Nanobody variants against a Cx9C domain-containing protein

The target is the IMS import disulfide relay-system CHCH-CHCH-like Cx9C domain-containing protein from Saccharomycetales.

Target sequence: MDQTKPGFLDQFLLEDISRHCPHQFLSFHQCMTLPQPDPNQCFQQQVDLTKCIKTSVPSFAKIQNECFGKMQAYEACLKMNKSNTKSCSHELQNLRNCAFGTIDK

Starting nanobody, numbered sequentially along the chain: DVQLVESGGGLVQAGGSLRLSCAASGFSIFQFSDYWGRQAPGKGREWVSGILADGTNIAYAKSVKGRFTISRDNAKNTLYLQMNNLKPEDTALYYCARAAYGGGVLIYWGQGTQVTVSS

Backbone model:
Amino acid sequence: MDQTKPGFLDQFLLEDISRHCPHQFLSFHQCMTLPQPDPNQCFQQQVDLTKCIKTSVPSFAKIQNECFGKMQAYEACLKMNKSNTKSCSHELQNLRNCAFGTIDK
Amino acid sequence: DVQLVESGGGLVQAGGSLRLSCAASGFSIFQFSDYWGRQAPGKGREWVSGILADGTNIAYAKSVKGRFTISRDNAKNTLYLQMNNLKPEDTALYYCARAAYGGGVLIYWGQGTQVTVSS
Repeated sequence: MDQTKPGFLDQFLLEDISRHCPHQFLSFHQCMTLPQPDPNQCFQQQVDLTKCIKTSVPSFAKIQNECFGKMQAYEACLKMNKSNTKSCSHELQNLRNCAFGTIDK
Repeated sequence: DVQLVESGGGLVQAGGSLRLSCAASGFSIFQFSDYWGRQAPGKGREWVSGILADGTNIAYAKSVKGRFTISRDNAKNTLYLQMNNLKPEDTALYYCARAAYGGGVLIYWGQGTQVTVSS
């Protein structure tokens, strides 16, 4: 298994979220699979899942602690490049690489 | 911020096939799930299919099950919808959506690609 592939981090985090936030994740996913006349219809489910990820998902806590500086660099790049977020691809890759390293060890 | 761009739509005869693509670009720290939806003229959005980031929990709306197949190519960051045995009722603007984490759980929407099925 190639742990550096783009989808590996997403798969790992999805599993960790499902384990620690099962109700919030299910509620969000169910909302996304219903007829949706308003794009913001699932906003409360987005908020609830966000809170659970931040408070109850160990892999997220590790990434925030170990990759804080790279998160700040990416955010700063986005603020300076609001109309062209592709220009921040390097900062995003640095952040994802840090997250991969955190999860792998 | 993630940008989603659909392609592959067009005019097709009933019974025909089309393959839609949804190319993702831009920012997303983590991706959880992808969805295809559609909007027929004068109607609200309708869920068509969904897939989790690990390729599991694939699901389809009853009206398309057995005819449509959702898939992901994580290396290309692209979502696909293979549509077979198309019917006039499948005529709609087809769009993709991605749920991802980027400072919070966010939903990103594509602009859509038109599929028109003639009888």

All structures and binding effects here are computed, not measured.

The first mutant, F32L in CDR1, is predicted to boost binding greatly over the start. The phenylalanine lies against target I17, F25 and I53, whereas leucine only grazes target L14, I17 and L49. Binder W109 also gains contact with target Q36. Since the smaller residue does better with less contact, the ring may be too bulky for this hydrophobic patch. This mutant becomes the running best.

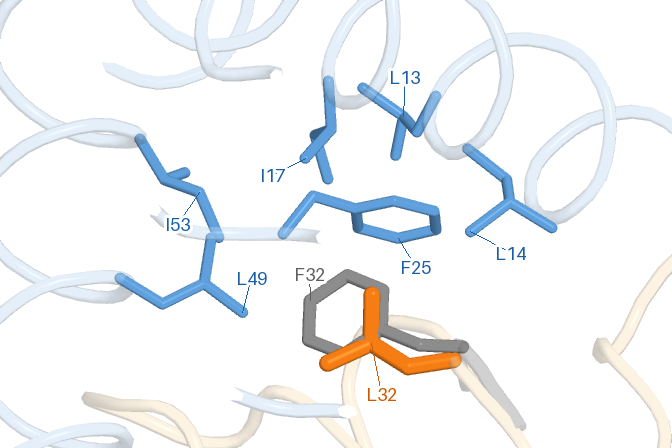
F32L beside target L14, I17, F25, L49 and I53, with the old side chain gray, the new one orange and target residues blue. Only one of the repeated predictions is pictured each time, with dashes for its possible hydrogen bonds; a bond that most other predictions lack is treated as absent in the text.

With Y101D in CDR3, predicted affinity decreases sharply. The tyrosine rests on target T50, I53 and F60, and without it the complex cannot be modelled reliably. A short, charged side chain is probably a poor substitute for a ring on this largely nonpolar surface. Binder Y101 stays.

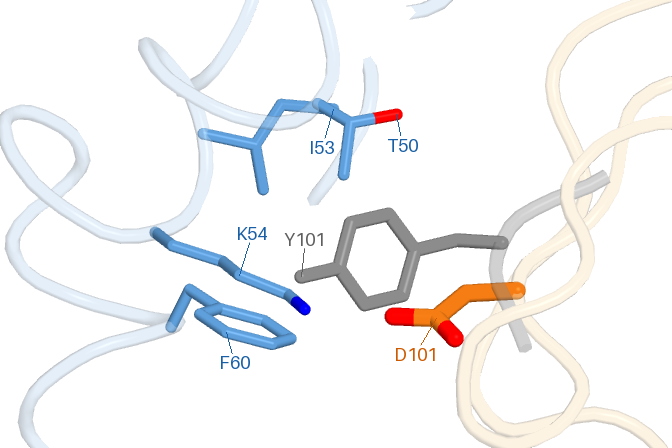
Y101D near target T50, I53, K54 and F60.

S28A+Y101F+L106S leaves predicted affinity about the same. Binder F101 keeps the tyrosine's partners and adds target K54, suggesting that the hydroxyl is dispensable. Before and after, binder position 28 only brushes target L92 and R96, and position 106 only brushes target Q46. None of these mutations is carried forward.

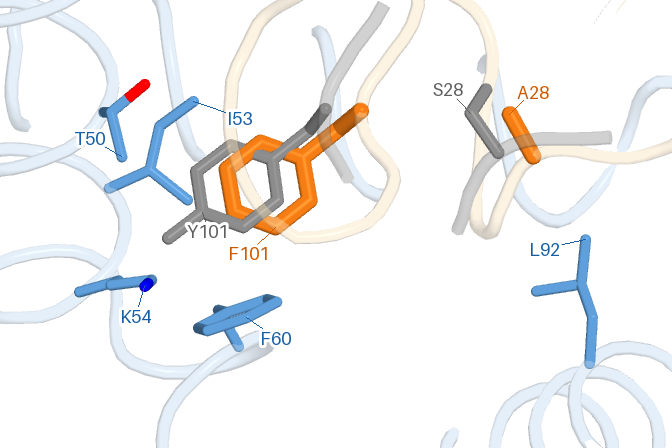
Y101F and S28A with target T50, I53, K54, F60 and L92.

For Y35Q in CDR1, the predicted effect is neutral. Glutamine leans on target M32 just as tyrosine does, so this contact does not seem to require a ring. The running best is unchanged.

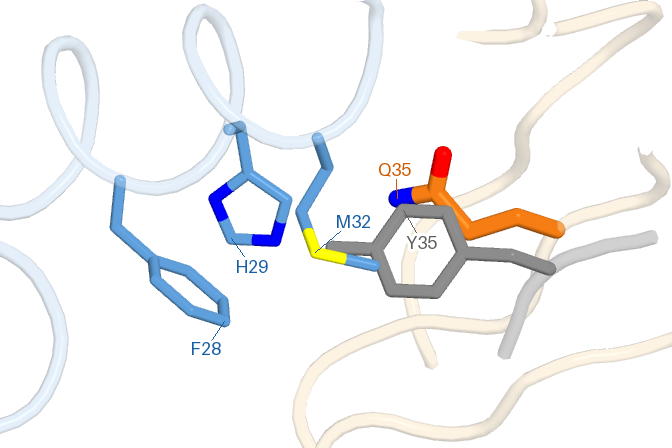
Y35Q beside target F28, H29 and M32.

I29F in CDR1 is predicted to improve binding. Isoleucine contacts target L95 and makes a backbone hydrogen bond to target R96. Phenylalanine preserves both and also fits against target F60, I63, R96 and A99. The larger side chain appears to fill a hydrophobic pocket between helices that isoleucine leaves partly empty. I29F joins F32L in the running best.

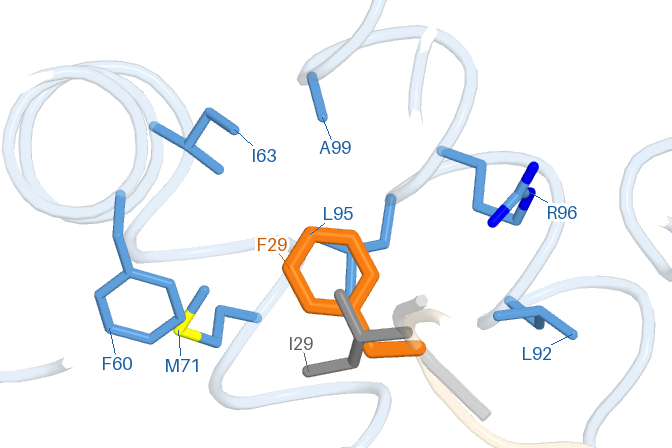
I29F among target F60, I63, L95, R96 and A99.

At the same position, F29Y has a strongly negative predicted effect. The ring leaves target F60, I63 and A99 and sits against M71, E75 and L95, with a hydrogen bond to E75. The pocket probably cannot accommodate the hydroxyl, and the new bond does not seem to repay the lost burial. Binder F29 is retained.

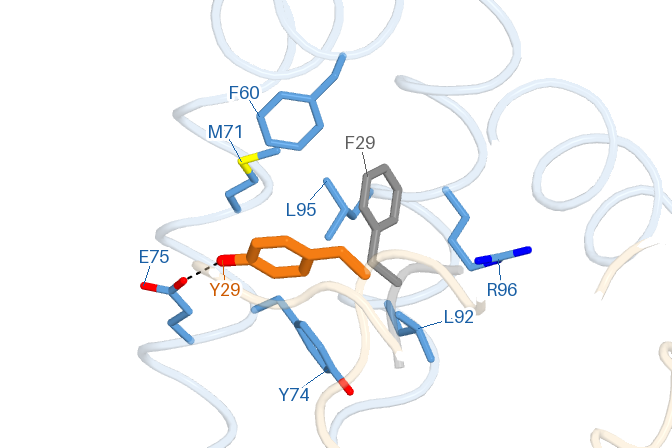
F29Y with target F60, M71, E75, L95 and R96.

F30R+G103V+V105A is predicted to impair binding severely, and the mutant has no reliable placement on the target. In the running best, binder F30 covers target L13, I17 and F60, binder V105 nestles among target F28, Q46, L49 and T50, and binder G103 skims target K54 and E75. Putting a charge on one hydrophobic patch, shrinking the side chain at another and stiffening CDR3 could each contribute. All three mutations are dropped.

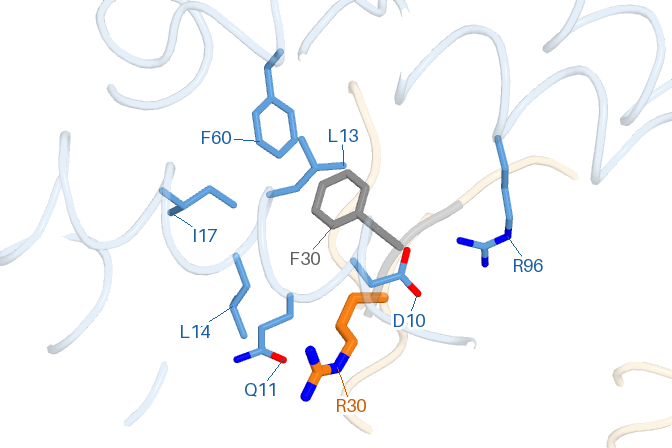
F30R near target D10, L13, L14, I17 and F60.

Predicted affinity decreases steeply with F29D. Aspartate holds no stable contact with the target, giving up both the phenylalanine's pocket and the backbone bond to target R96. Neighbouring binder F30 also loses target I17, though it gains L9. The cost of burying a carboxylate among nonpolar residues is a likely cause. The running best keeps F29.

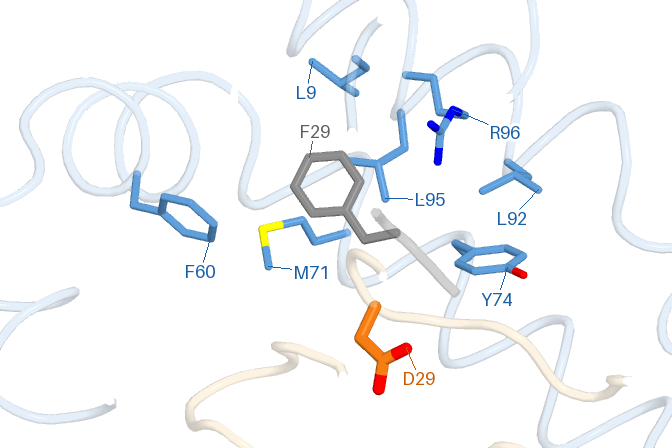
F29D with target F60, M71, L92, L95 and R96.

V105Y in CDR3 is predicted to diminish binding greatly. Valine fits against target F28, Q46, L49 and T50, with backbone hydrogen bonds to Q46 and T50. Tyrosine finds no lasting contact, while binder Y101 loses target I53 and binder W109 loses target Q36. The site seems too tight for the ring, which would push the loop away. Valine stays.

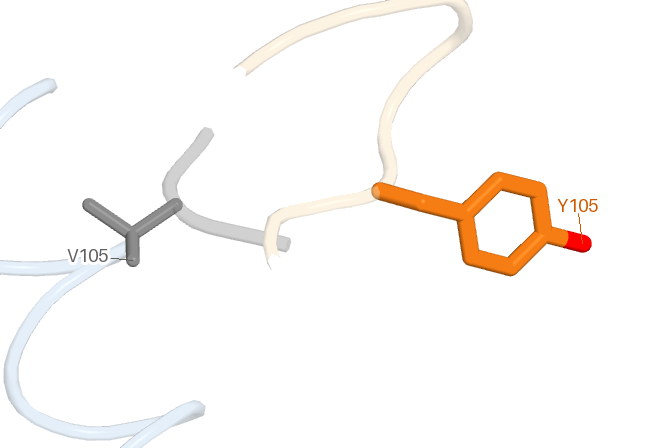
V105Y, with the old binder laid onto the new pose and no target residue close enough to draw.

The predicted effect of F30H in CDR1 is strongly negative. Phenylalanine reaches target L13, I17 and F60. Histidine keeps L13 but exchanges the others for target D10 and L14. A smaller, more polar ring probably suits this hydrophobic surface less well, and the mutation is not kept.

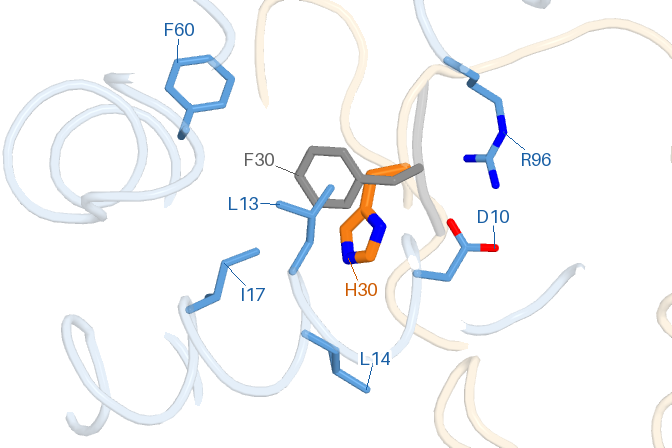
F30H among target D10, L13, L14, I17 and F60.

L32T+L106T+I107V brings a large decrease in predicted affinity. The contacts do not explain it: binder position 32 still meets target L14, position 106 still grazes target Q46, and position 107 still lies on target F28, M32 and Q46. Reduced hydrophobic bulk may matter, but no single mutation can be blamed. The running best stands.

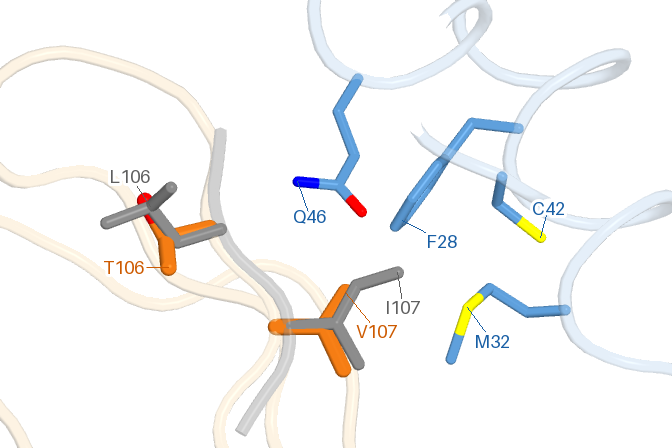
I107V and L106T beside target F28, M32, C42 and Q46.

S28K in CDR1 is predicted to impair binding. Serine makes glancing contact with target Y74 and L92, and lysine adds only equally faint contact with E75 and L78. Elsewhere, binder G103 gains a backbone bond to target K54, but binder D1 and W109 lose target T85 and Q36, respectively. The long, charged side chain may shift the binder without finding a firm partner. Serine is retained.

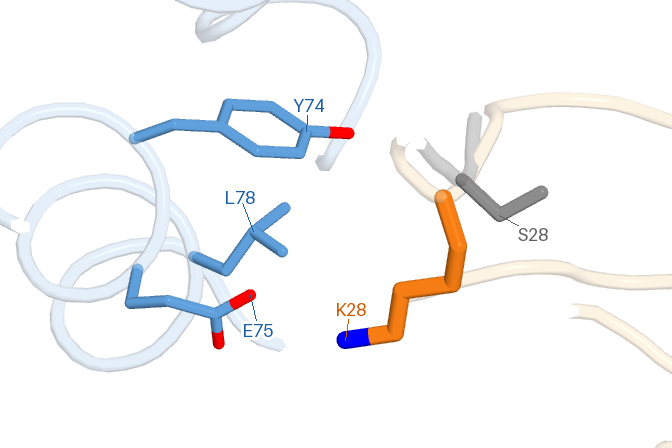
S28K near target Y74, E75 and L78.

With F29I+Q31I+Y101F, predicted affinity decreases. Binder I29 keeps target L95 and the backbone bond to R96 but no longer reaches F60, I63 or A99. Binder position 31 trades target P6 for contact and a backbone bond with D10, and binder F101 adds target T50 and K54. The emptier pocket is a plausible cause, given the earlier result for I29F alone, though the other mutations may contribute. The set is discarded.

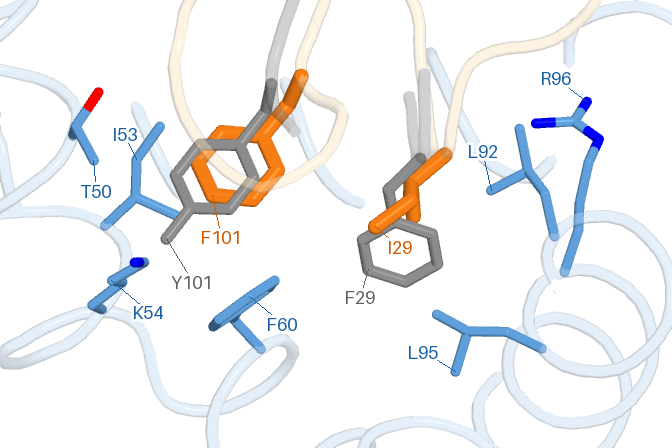
F29I and Y101F with target T50, I53, K54, F60, L95 and R96.

S28M+G103D+V105Y is predicted to diminish binding substantially. Binder M28 remains peripheral and D103 meets target L78. Binder Y105 merely skims target Q46, losing the valine's close fit and backbone bonds, while binder L106 and I107 now bond to Q46 through their backbones. This suggests a displaced CDR3, in line with the large loss for V105Y alone. Nothing is carried forward.

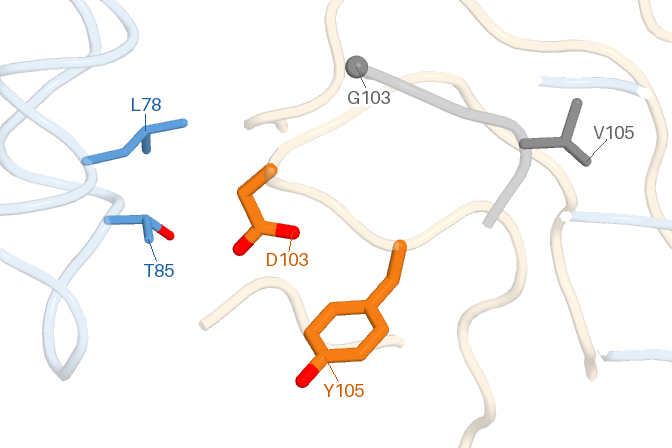
V105Y and G103D near target L78 and T85, with the old binder laid onto the new pose.

For F27N+D54K+G102N, predicted affinity increases. In CDR1, F27 spreads across target T4, T85, K86, S89 and L92; asparagine keeps L92 and hydrogen bonds to S89 and the backbone of S87. In CDR2, D54 lies against target Q11 and L14; lysine keeps Q11 and forms a salt bridge with target E15. In CDR3, G102 has no stable partner; asparagine hydrogen bonds to target Y74 and rests against it and L78. Each mutation adds a plausible polar pairing, but their contributions cannot be separated. All three enter the running best.

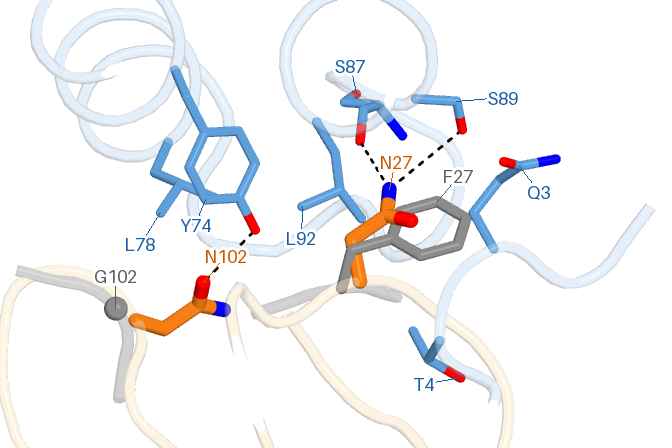
F27N and G102N with target T4, Y74, L78, S87, S89 and L92.

S28A alone makes essentially no difference to predicted affinity. Both serine and alanine touch target Y74 and L92 only lightly, so the serine hydroxyl appears to contribute little. The running best keeps S28.

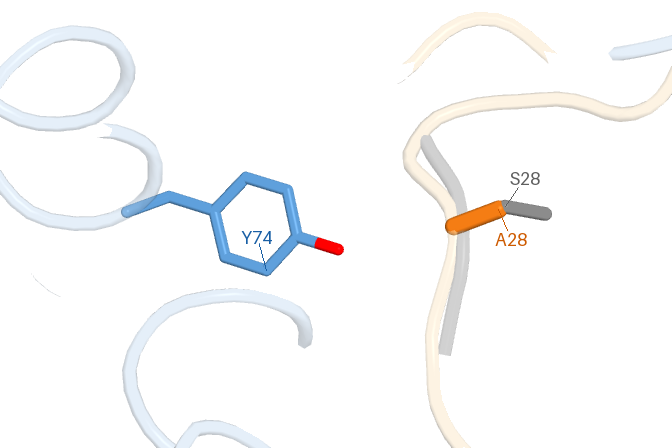
S28A beside target Y74.

Y101K+N102F+V105L has a strongly negative predicted effect, and no dependable bound arrangement emerges. These CDR3 mutations replace the ring on target I53 and F60, the amide bonded to target Y74, and the valine fitted beside target F28 and Q46. Earlier mutants show that binder positions 101 and 105 are sensitive, but any of the three changes could be responsible. None is kept.

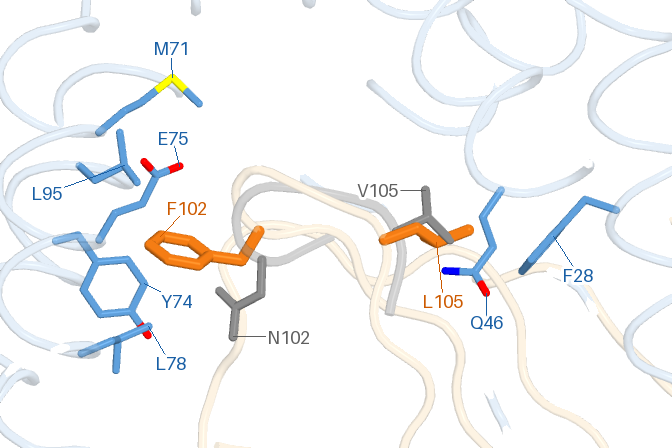
V105L and N102F with target F28, Q46, Y74 and L78.

With Q31S in CDR1, predicted affinity holds roughly level. Glutamine hydrogen bonds to the backbone of target T4 and contacts target P6. Serine loses both but preserves the binder's backbone bond to target D10, which suggests that the glutamine side chain is not essential. The running best is unchanged.

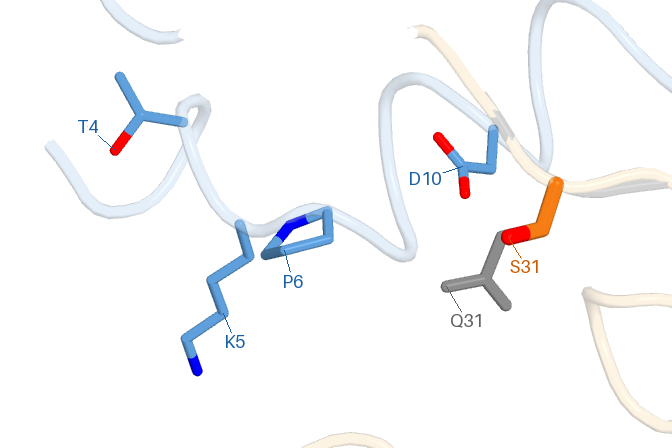
Q31S near target T4, K5, P6 and D10.

The best design overall is F27N+I29F+F32L+D54K+G102N. Its predicted binding is far better than that of the start, and its interface is modelled with confidence.

Final sequence: DVQLVESGGGLVQAGGSLRLSCAASGNSFFQLSDYWGRQAPGKGREWVSGILAKGTNIAYAKSVKGRFTISRDNAKNTLYLQMNNLKPEDTALYYCARAAYNGGVLIYWGQGTQVTVSS

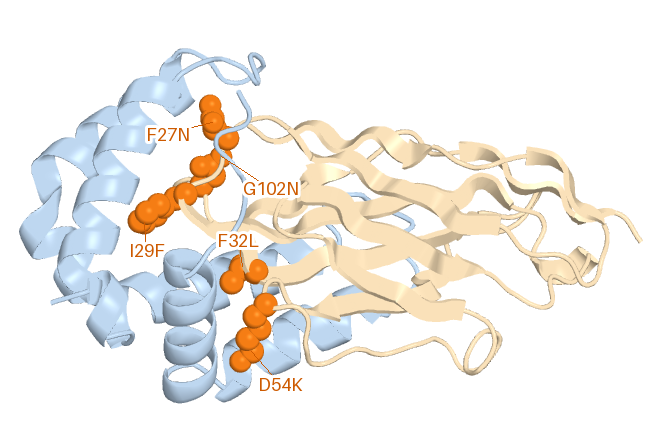
The whole final complex, with the target pale blue, the binder pale orange and side chains that differ from the start as orange spheres.

The predictions favor a binder that sets well-fitted hydrophobic side chains from CDR1 and CDR3 against the target's helices. In CDR1, that means phenylalanine at 29 for the pocket lined by target F60, I63, M71, L95 and A99, phenylalanine at 30 for target L13, I17 and F60, and leucine in preference to phenylalanine at 32. In CDR3, they favor an aromatic ring at 101 against target I53 and F60, and a compact valine at 105 with its backbone bonded to target Q46 and T50. Binder I107 extends this surface over target F28 and M32.

Around that core, the predictions favor binder N27, K54 and N102 as a group, paired respectively with target S87 and S89, E15, and Y74. There is some freedom elsewhere, as the binder tolerates alanine at 28, serine at 31 and glutamine at 35. The changes to avoid are tyrosine or aspartate at 29, histidine at 30, aspartate at 101, tyrosine at 105, lysine at 28, and trimming 32, 106 and 107 together. Extra bulk is predicted to help only where there appears to be room for it, and a new hydrogen bond is not expected to make up for leaving a hydrophobic pocket.